Scientist: The target is a bacterial RelE/ParE family toxin from a type II toxin-antitoxin system: MNGWQLRFDKKAFRSLEKLSKPDRLRVRRFVDERLLSMDNPRALGKPLTGGLSGLWRYRIGNIRLVAQIRDDELIILVLKLGHRKEIYR

The starting nanobody, numbered sequentially along its chain, is: QVQLVETGGGLVQAGGSLRLSCATSGFDDWYYVMGWYRQAPGKERELVASIDVFGLKKYADSVKGRFTISRDNAKNTISLEMNSLKPDDTAVYYCNIGRRSLRRTVNWGQGTQVTVSS

Structure prediction before any mutation:
Amino acid sequence: MNGWQLRFDKKAFRSLEKLSKPDRLRVRRFVDERLLSMDNPRALGKPLTGGLSGLWRYRIGNIRLVAQIRDDELIILVLKLGHRKEIYR
Amino acid sequence: QVQLVETGGGLVQAGGSLRLSCATSGFDDWYYVMGWYRQAPGKERELVASIDVFGLKKYADSVKGRFTISRDNAKNTISLEMNSLKPDDTAVYYCNIGRRSLRRTVNWGQGTQVTVSS
Repeated sequence: MNGWQLRFDKKAFRSLEKLSKPDRLRVRRFVDERLLSMDNPRALGKPLTGGLSGLWRYRIGNIRLVAQIRDDELIILVLKLGHRKEIYR
Repeated sequence: QVQLVETGGGLVQAGGSLRLSCATSGFDDWYYVMGWYRQAPGKERELVASIDVFGLKKYADSVKGRFTISRDNAKNTISLEMNSLKPDDTAVYYCNIGRRSLRRTVNWGQGTQVTVSS
């Protein structure tokens, strides 16, 4: 059986709670309809470099989602979530 | 290793109420979806209610309007408020990760028995 599981680091989860309701719904739609519905979670993202090497970034309107992809476990672990300016500070 | 502990079961009369609680340990991250399941004697385990990290709740048709799932993020607990209980709700209730966990297995706990007498 193949399939990806999504999990949220506690810091990312706190960031999710701070989003407005419309933004939370936008993220949920992306996750449900695109990210978890595909065989290859990397296809929708961009690899990061430098101090964030090995991580993947996704765009959801003005929201950025940064994740670690664990192939052996089939886990997408969300590490950061927020508006573009807040993600890189 | 995730450890799930269900509490709050018991014996109640039909029409009564119970509140189940699920405490987690070893749970470093929030799973995208968590759920309550139940298994009656001679039946397969079925999903009763689920809640995702965004607060979206889903219910089995047989419990809609009577059961409410909730999450307390500060306490790392997930609860199931059960009202207007019926004898058909009699089962062992378990919490575990939800439907979107296609390859991940978390060991089932012992569950908590709910018995509804007529």

Colleague: Every structure and binding outcome here comes from computation, and none from measurement.

Scientist: The first design is V53Y+R104Y. In the binder's CDR2, V53 rests against target F8, F13 and L16, while R104 in CDR3 sits near the like-charged target R7. I'm curious whether it is predicted to hold the target more firmly than the parent, our best design so far.

Colleague: No, far less firmly, and the model cannot place it reliably. Tyrosine may be too large for valine's hydrophobic spot, but the swaps can't be judged separately.

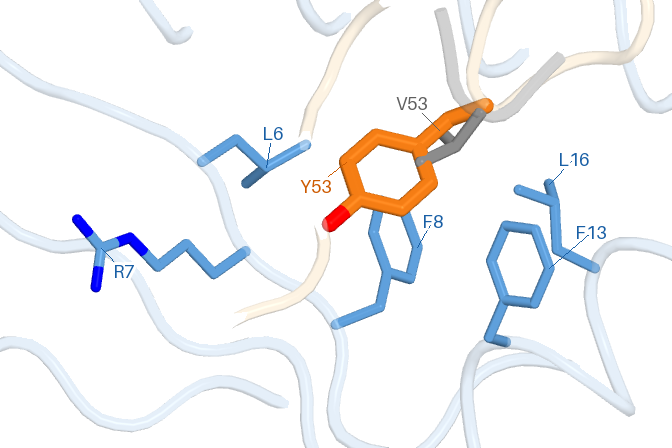
V53Y near target F8, F13 and L16, with the old side chain gray, the new one orange and target residues blue. Throughout, dashed lines are the polar contacts of just the one model drawn; the text follows the consensus of the predictions, so the two can differ.

Scientist: I'm tempted to drop F54E+L102R. Binder F54 lies against target F8, L16, V27 and R28, and L102 grazes target M1. Would I miss a better predicted binder?

Colleague: No, drop it; predicted binding falls steeply, with no dependable pose. A charge on that largely hydrophobic patch could be costly, though L102R might also contribute.

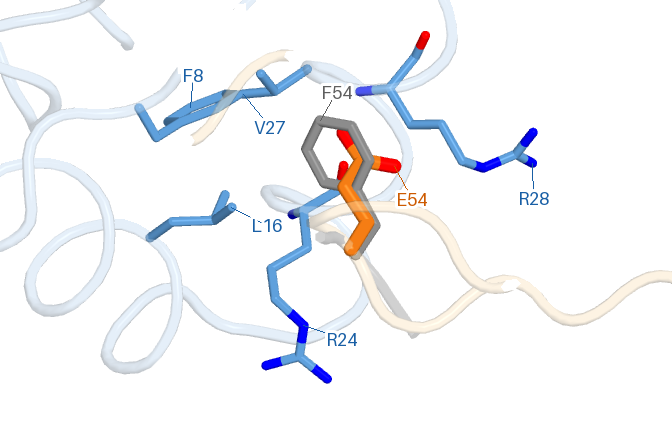
F54E laid onto the parent's pose, near target F8, L16, V27 and R28.

Scientist: In CDR3, S101 brushes target Q5, and R103 leans on target M1 and L74. Does S101T+R103L bring stronger predicted binding?

Colleague: No, it roughly matches the parent, which stays. T101 brushes target W4, and L103 meets target G3. The arginine's contacts appear dispensable.

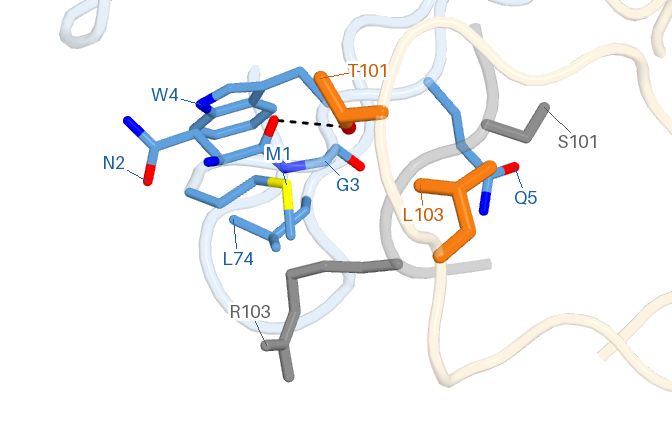
S101T+R103L near target M1, G3, W4, Q5 and L74.

Scientist: Take F54E alone, replacing the ring that touches target F8, L16, V27 and R28. Is the modelled grip firmer?

Colleague: No, it is much weaker, again without a reliable pose, so this swap suffices to do the damage. Glutamate could in principle pair with target R28, but probably cannot replace the ring's hydrophobic packing.

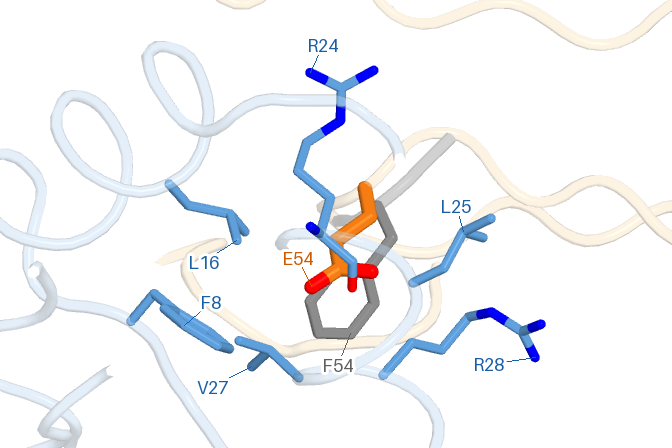
F54E alone, laid onto the parent's pose, near target F8, L16, R24 and R28.

Scientist: Binder D52, in CDR2, sits close to another acid, target D32. Would skipping D52E cost us a better predicted binder?

Colleague: No, expected binding drops sharply, and no trustworthy pose emerges. Glutamate keeps the negative charge and adds length, which may be hard to accommodate there.

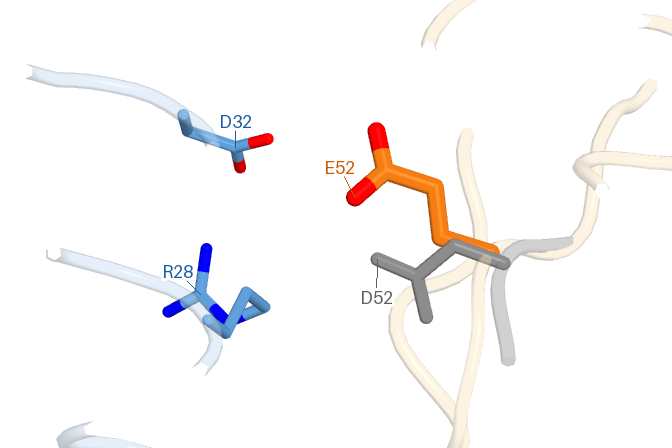
D52E laid onto the parent's pose, near target R28 and D32.

Scientist: F54Y+R100I changes that same ring and the CDR3 arginine that forms a salt bridge with target D32. Does computed binding strengthen?

Colleague: No, it weakens greatly, and the pose is uncertain. The design adds a hydroxyl at a hydrophobic patch and removes a charge pair; either could matter.

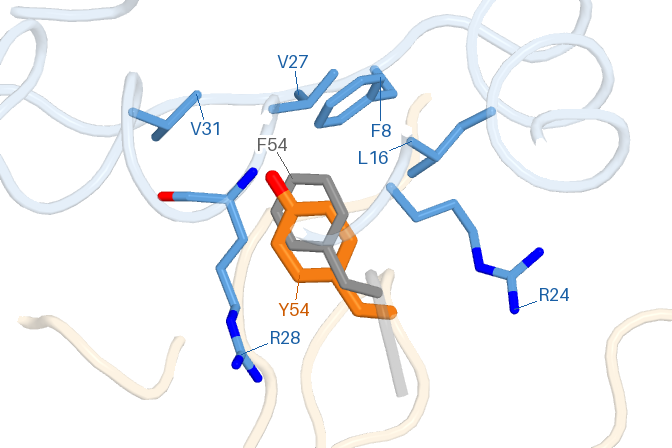
F54Y near target F8, L16, V27 and R28.

Scientist: Binder D29, in CDR1, makes a salt bridge with target R7, and L56, in CDR2, touches target R28. Is D29A+L56D predicted to bind more tightly?

Colleague: No, about as tightly, so the parent stays. A29 contacts target R7 and F8, and D56 pairs with target R28. Elsewhere, hydrogen bonds to target K10 appear, while binder N73 loses its bond to target E17 and R100 its salt bridge. Gains and losses may cancel.

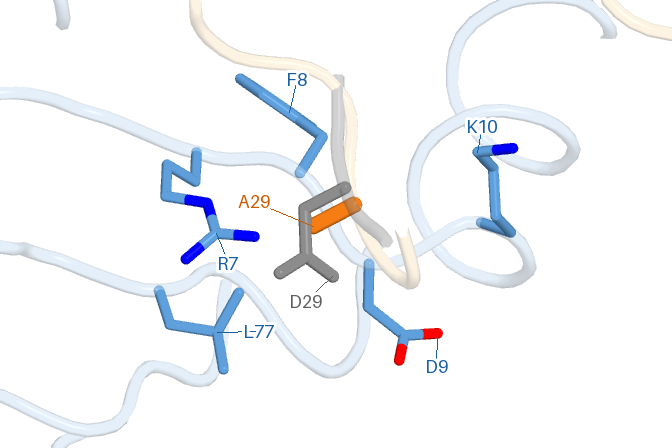
D29A near target R7, F8 and K10.

Scientist: I could leave out W30I+R100K. In CDR1, W30 has a backbone hydrogen bond with target F8 and rests on target F13; R100 pairs with target D32. Would I be discarding a better predicted binder?

Colleague: Yes, keep it; predicted binding improves, and it becomes the parent. I30 preserves both interactions, so a large ring seems unnecessary. K100 hydrogen-bonds to the backbone of target D32 and touches target L36, while binder V53 and F54 lose some packing. Neither swap can take the credit alone.

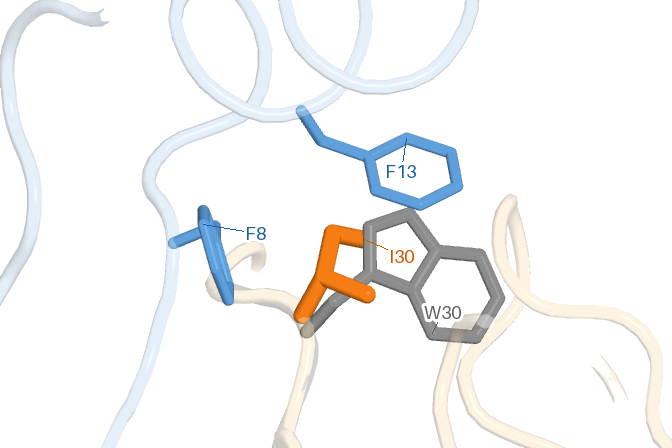
W30I beside target F8 and F13.

Scientist: Now I30 holds those contacts with target F8 and F13, and binder R103 has no lasting contact. Does I30L+R103W strengthen modelled binding?

Colleague: No, it is about level, and neither swap is kept. L30 retains the contacts and adds target K10, while W103 only skims target G3. Either aliphatic side chain seems to serve at 30, perhaps because the backbone bond needs no particular one.

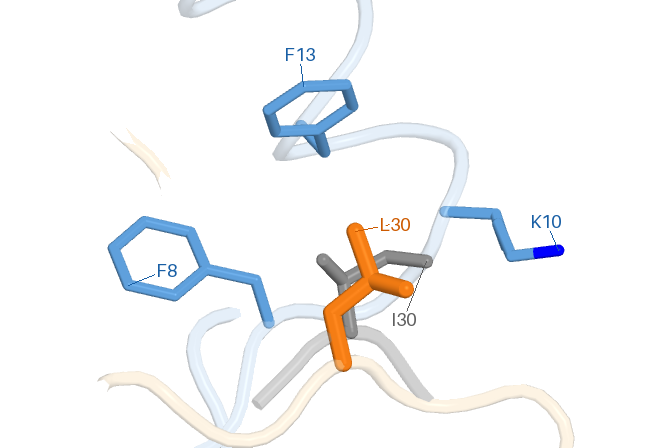
I30L near target F8, K10 and F13.

Scientist: Binder Y31, in CDR1, lies against target R7. I wonder whether Y31I gives a firmer predicted hold.

Colleague: Yes, firmer, and it is carried forward. I31 itself only grazes target L6, but binder D29 now reaches target L77, and R99 forms a salt bridge with target D32. The smaller, branched residue may let the loops settle better, though its own contacts don't explain the gain.

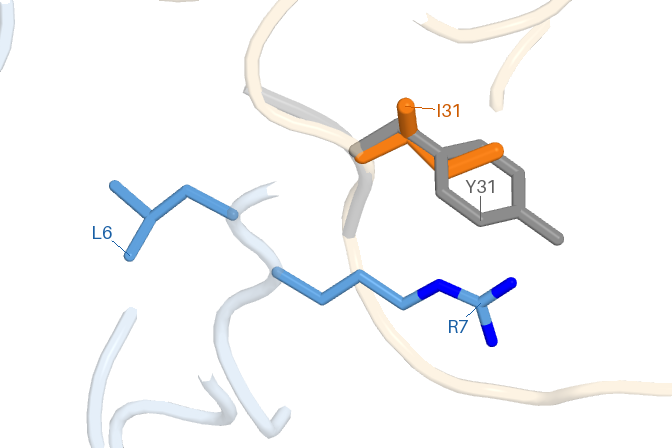
Y31I near target L6 and R7.

Scientist: Binder L56 now makes only glancing contact with target R28 and D32. If I set L56R aside, do I lose a better predicted binder?

Colleague: No, it is expected to bind about the same, so leucine stays. R56 pairs with target D32 but sits by the like-charged target R28, and binder R99 loses its bridge to that aspartate. It looks like an even trade.

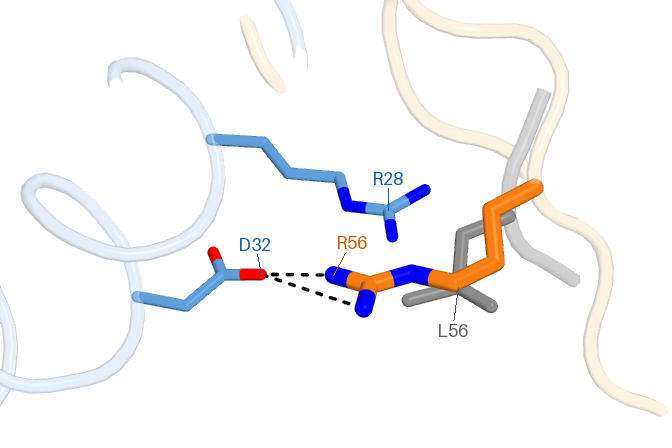
L56R near target R28 and D32.

Scientist: Binder D52 still neighbors target D32, which pairs with R99 in CDR3. Does D52E+R99E yield stronger computed binding?

Colleague: No, binding weakens. E52 gains a salt bridge with target R28 but remains near target D32, and E99 has no stable contact. Binder Y32 also loses touch with target F8. The new charge pair apparently cannot cover the losses, and both designs with E52 fare poorly.

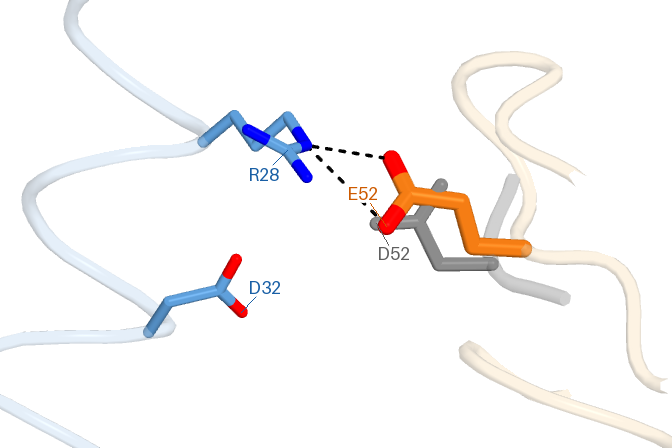
D52E between target R28 and D32.

Scientist: In CDR1, D28 skims target K10, and in CDR3, I97 rests on target Q5. Is D28T+I97L predicted to grip more firmly?

Colleague: Yes, and it becomes the parent. T28 still skims target K10, and L97 lightly touches target Q5 and R7. Binder I31 now meets target R7, while R99 exchanges its salt bridge for packing and a backbone hydrogen bond at target G3. The benefit may lie in that rearrangement, and can't be assigned to either swap.

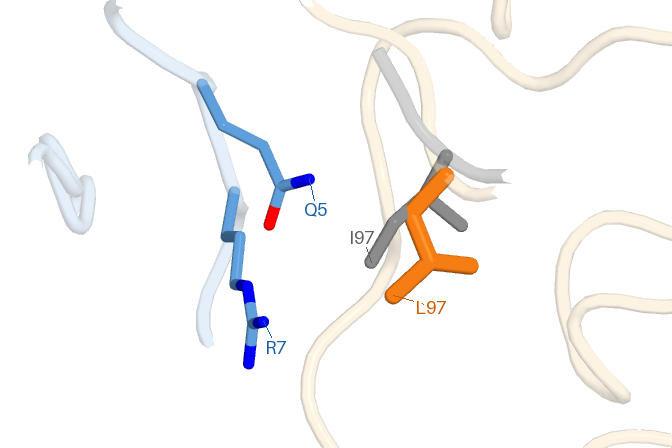
I97L near target Q5 and R7.

Scientist: Binder F54 now sits against target L16, R24 and R28. Would passing over F54Y alone mean missing a better predicted binder?

Colleague: No, pass over it; predicted binding declines. Y54 keeps those neighbors and hydrogen-bonds to the backbone of target R28. But binder D29 loses its salt bridge, I31 its packing on target R7, and R99 its bond to target G3. Fitting the hydroxyl may shift the whole binder.

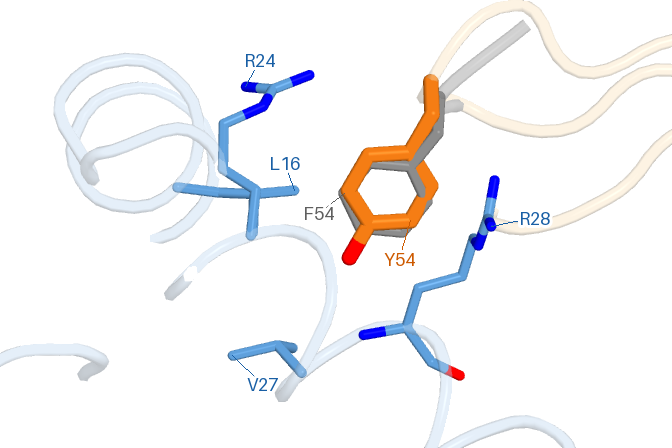
F54Y near target L16, R24 and R28.

Scientist: Binder V53 now rests only on target F13. Does V53I bring stronger modelled binding?

Colleague: No, weaker. I53 reaches target F8 and L16 as well, but binder K100 leaves target N2 and R104 leaves target M1. Extra bulk here may pull CDR3 away, and the earlier tyrosine design also fits a preference for something small.

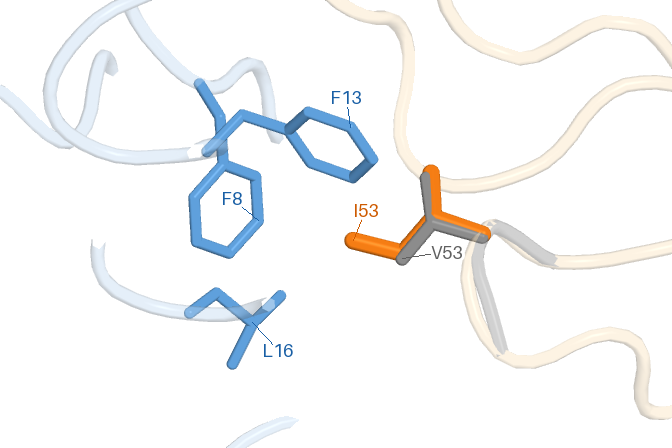
V53I near target F8, F13 and L16.

Scientist: Binder Y32, in CDR1, touches target L6, F8, V31, D32 and L36. It hydrogen-bonds to target D32 and, backbone to backbone, to target L6. Does Y32S give a tighter predicted hold?

Colleague: No, a far looser one. S32 keeps contact only with target L6, though it adds a hydrogen bond there, and binder D29 loses its salt bridge. Serine is probably too small to cover the hydrophobic surface under the ring.

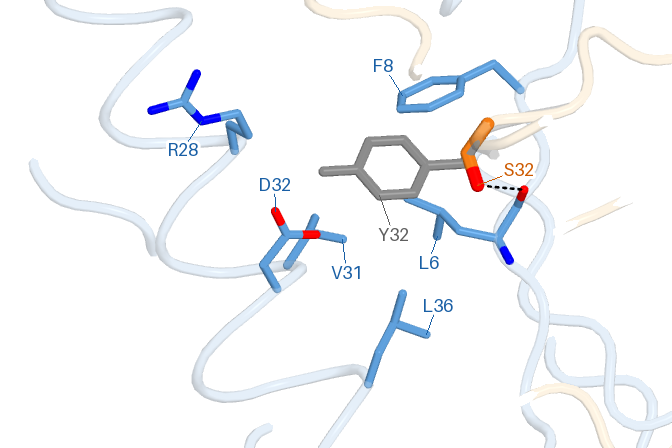
Y32S near target L6, F8, V31, D32 and L36.

Scientist: I'm inclined to drop D29F+Y32W. Binder D29 pairs with target R7 and touches target L77, and Y32 has the contacts just described. Would I miss a better predicted binder?

Colleague: No, expected binding is much poorer. F29 spreads over target R7, F8, D9 and L77 but cannot form the salt bridge. W32 keeps the hydrogen bonds and gains target R28, yet loses target L36, and binder R99 leaves target G3. Added bulk may misalign the interface, with either swap responsible.

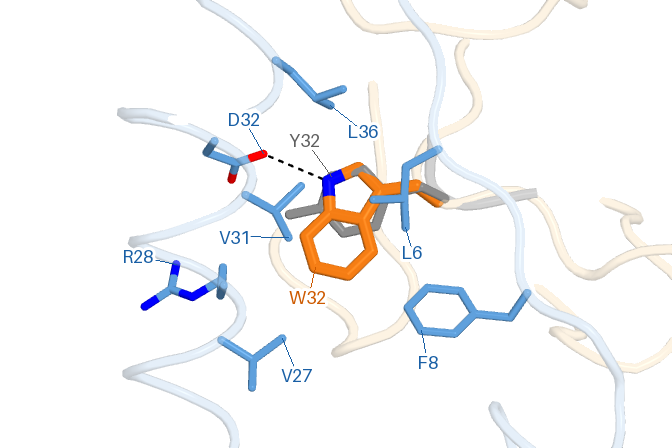
Y32W near target L6, F8, R28, V31, D32 and L36.

Scientist: Binder T28 grazes target K10, and Y32 bonds to target L6 and D32 amid that hydrophobic patch. Does T28V+Y32R strengthen computed binding?

Colleague: No, it weakens greatly. V28 still grazes target K10. R32 makes a salt bridge with target D32 but loses the backbone bond to target L6 and the contact with target F8; binder D29 also loses its bridge. A charge pair seems a poor substitute for the ring, although T28V isn't separately tested.

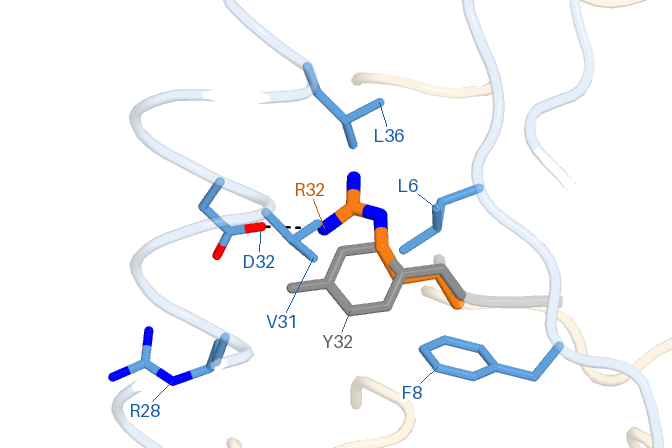
Y32R near target L6, F8, V31, D32 and L36.

Scientist: Which design is best overall?

Colleague: The one carrying D28T+W30I+Y31I+I97L+R100K. It has a confidently modelled interface and is predicted to bind far better than the start: QVQLVETGGGLVQAGGSLRLSCATSGFTDIIYVMGWYRQAPGKERELVASIDVFGLKKYADSVKGRFTISRDNAKNTISLEMNSLKPDDTAVYYCNLGRKSLRRTVNWGQGTQVTVSS

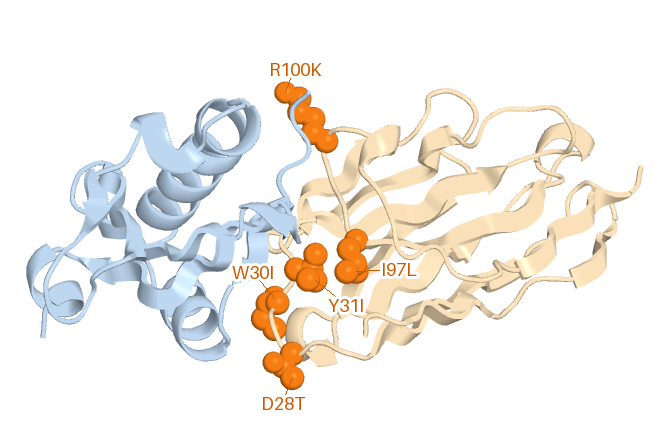
The final complex, with the target pale blue, the binder pale orange and side chains that differ from the start as orange spheres.

Scientist: So what does this target want from a binder?

Colleague: The predictions favor a CDR1 lying along the target's strand, with backbone bonds from binder 30 to target F8 and from binder 32 to target L6. Tyrosine suits 32, covering target L6, F8, V31 and L36 while bonding to target D32. Isoleucine or leucine serves at 30, against target F13, and isoleucine beats tyrosine at 31. Binder D29 pairs with target R7, although a design without it holds level.

In CDR2, the models prefer a small valine at 53 against target F13, phenylalanine at 54 against target L16, R24 and R28, and aspartate over glutamate at 52. In CDR3, R99 bonds to the backbone of target G3, E73 and L74, with K100 and R104 against the target's N-terminus. Binder positions 56, 101 and 103 appear tolerant.

The predictions argue against replacing binder Y32, enlarging V53, or putting a charge or hydroxyl at 54. They also discourage chasing a new salt bridge or extra packing at one position when it costs contacts across the rest of the interface.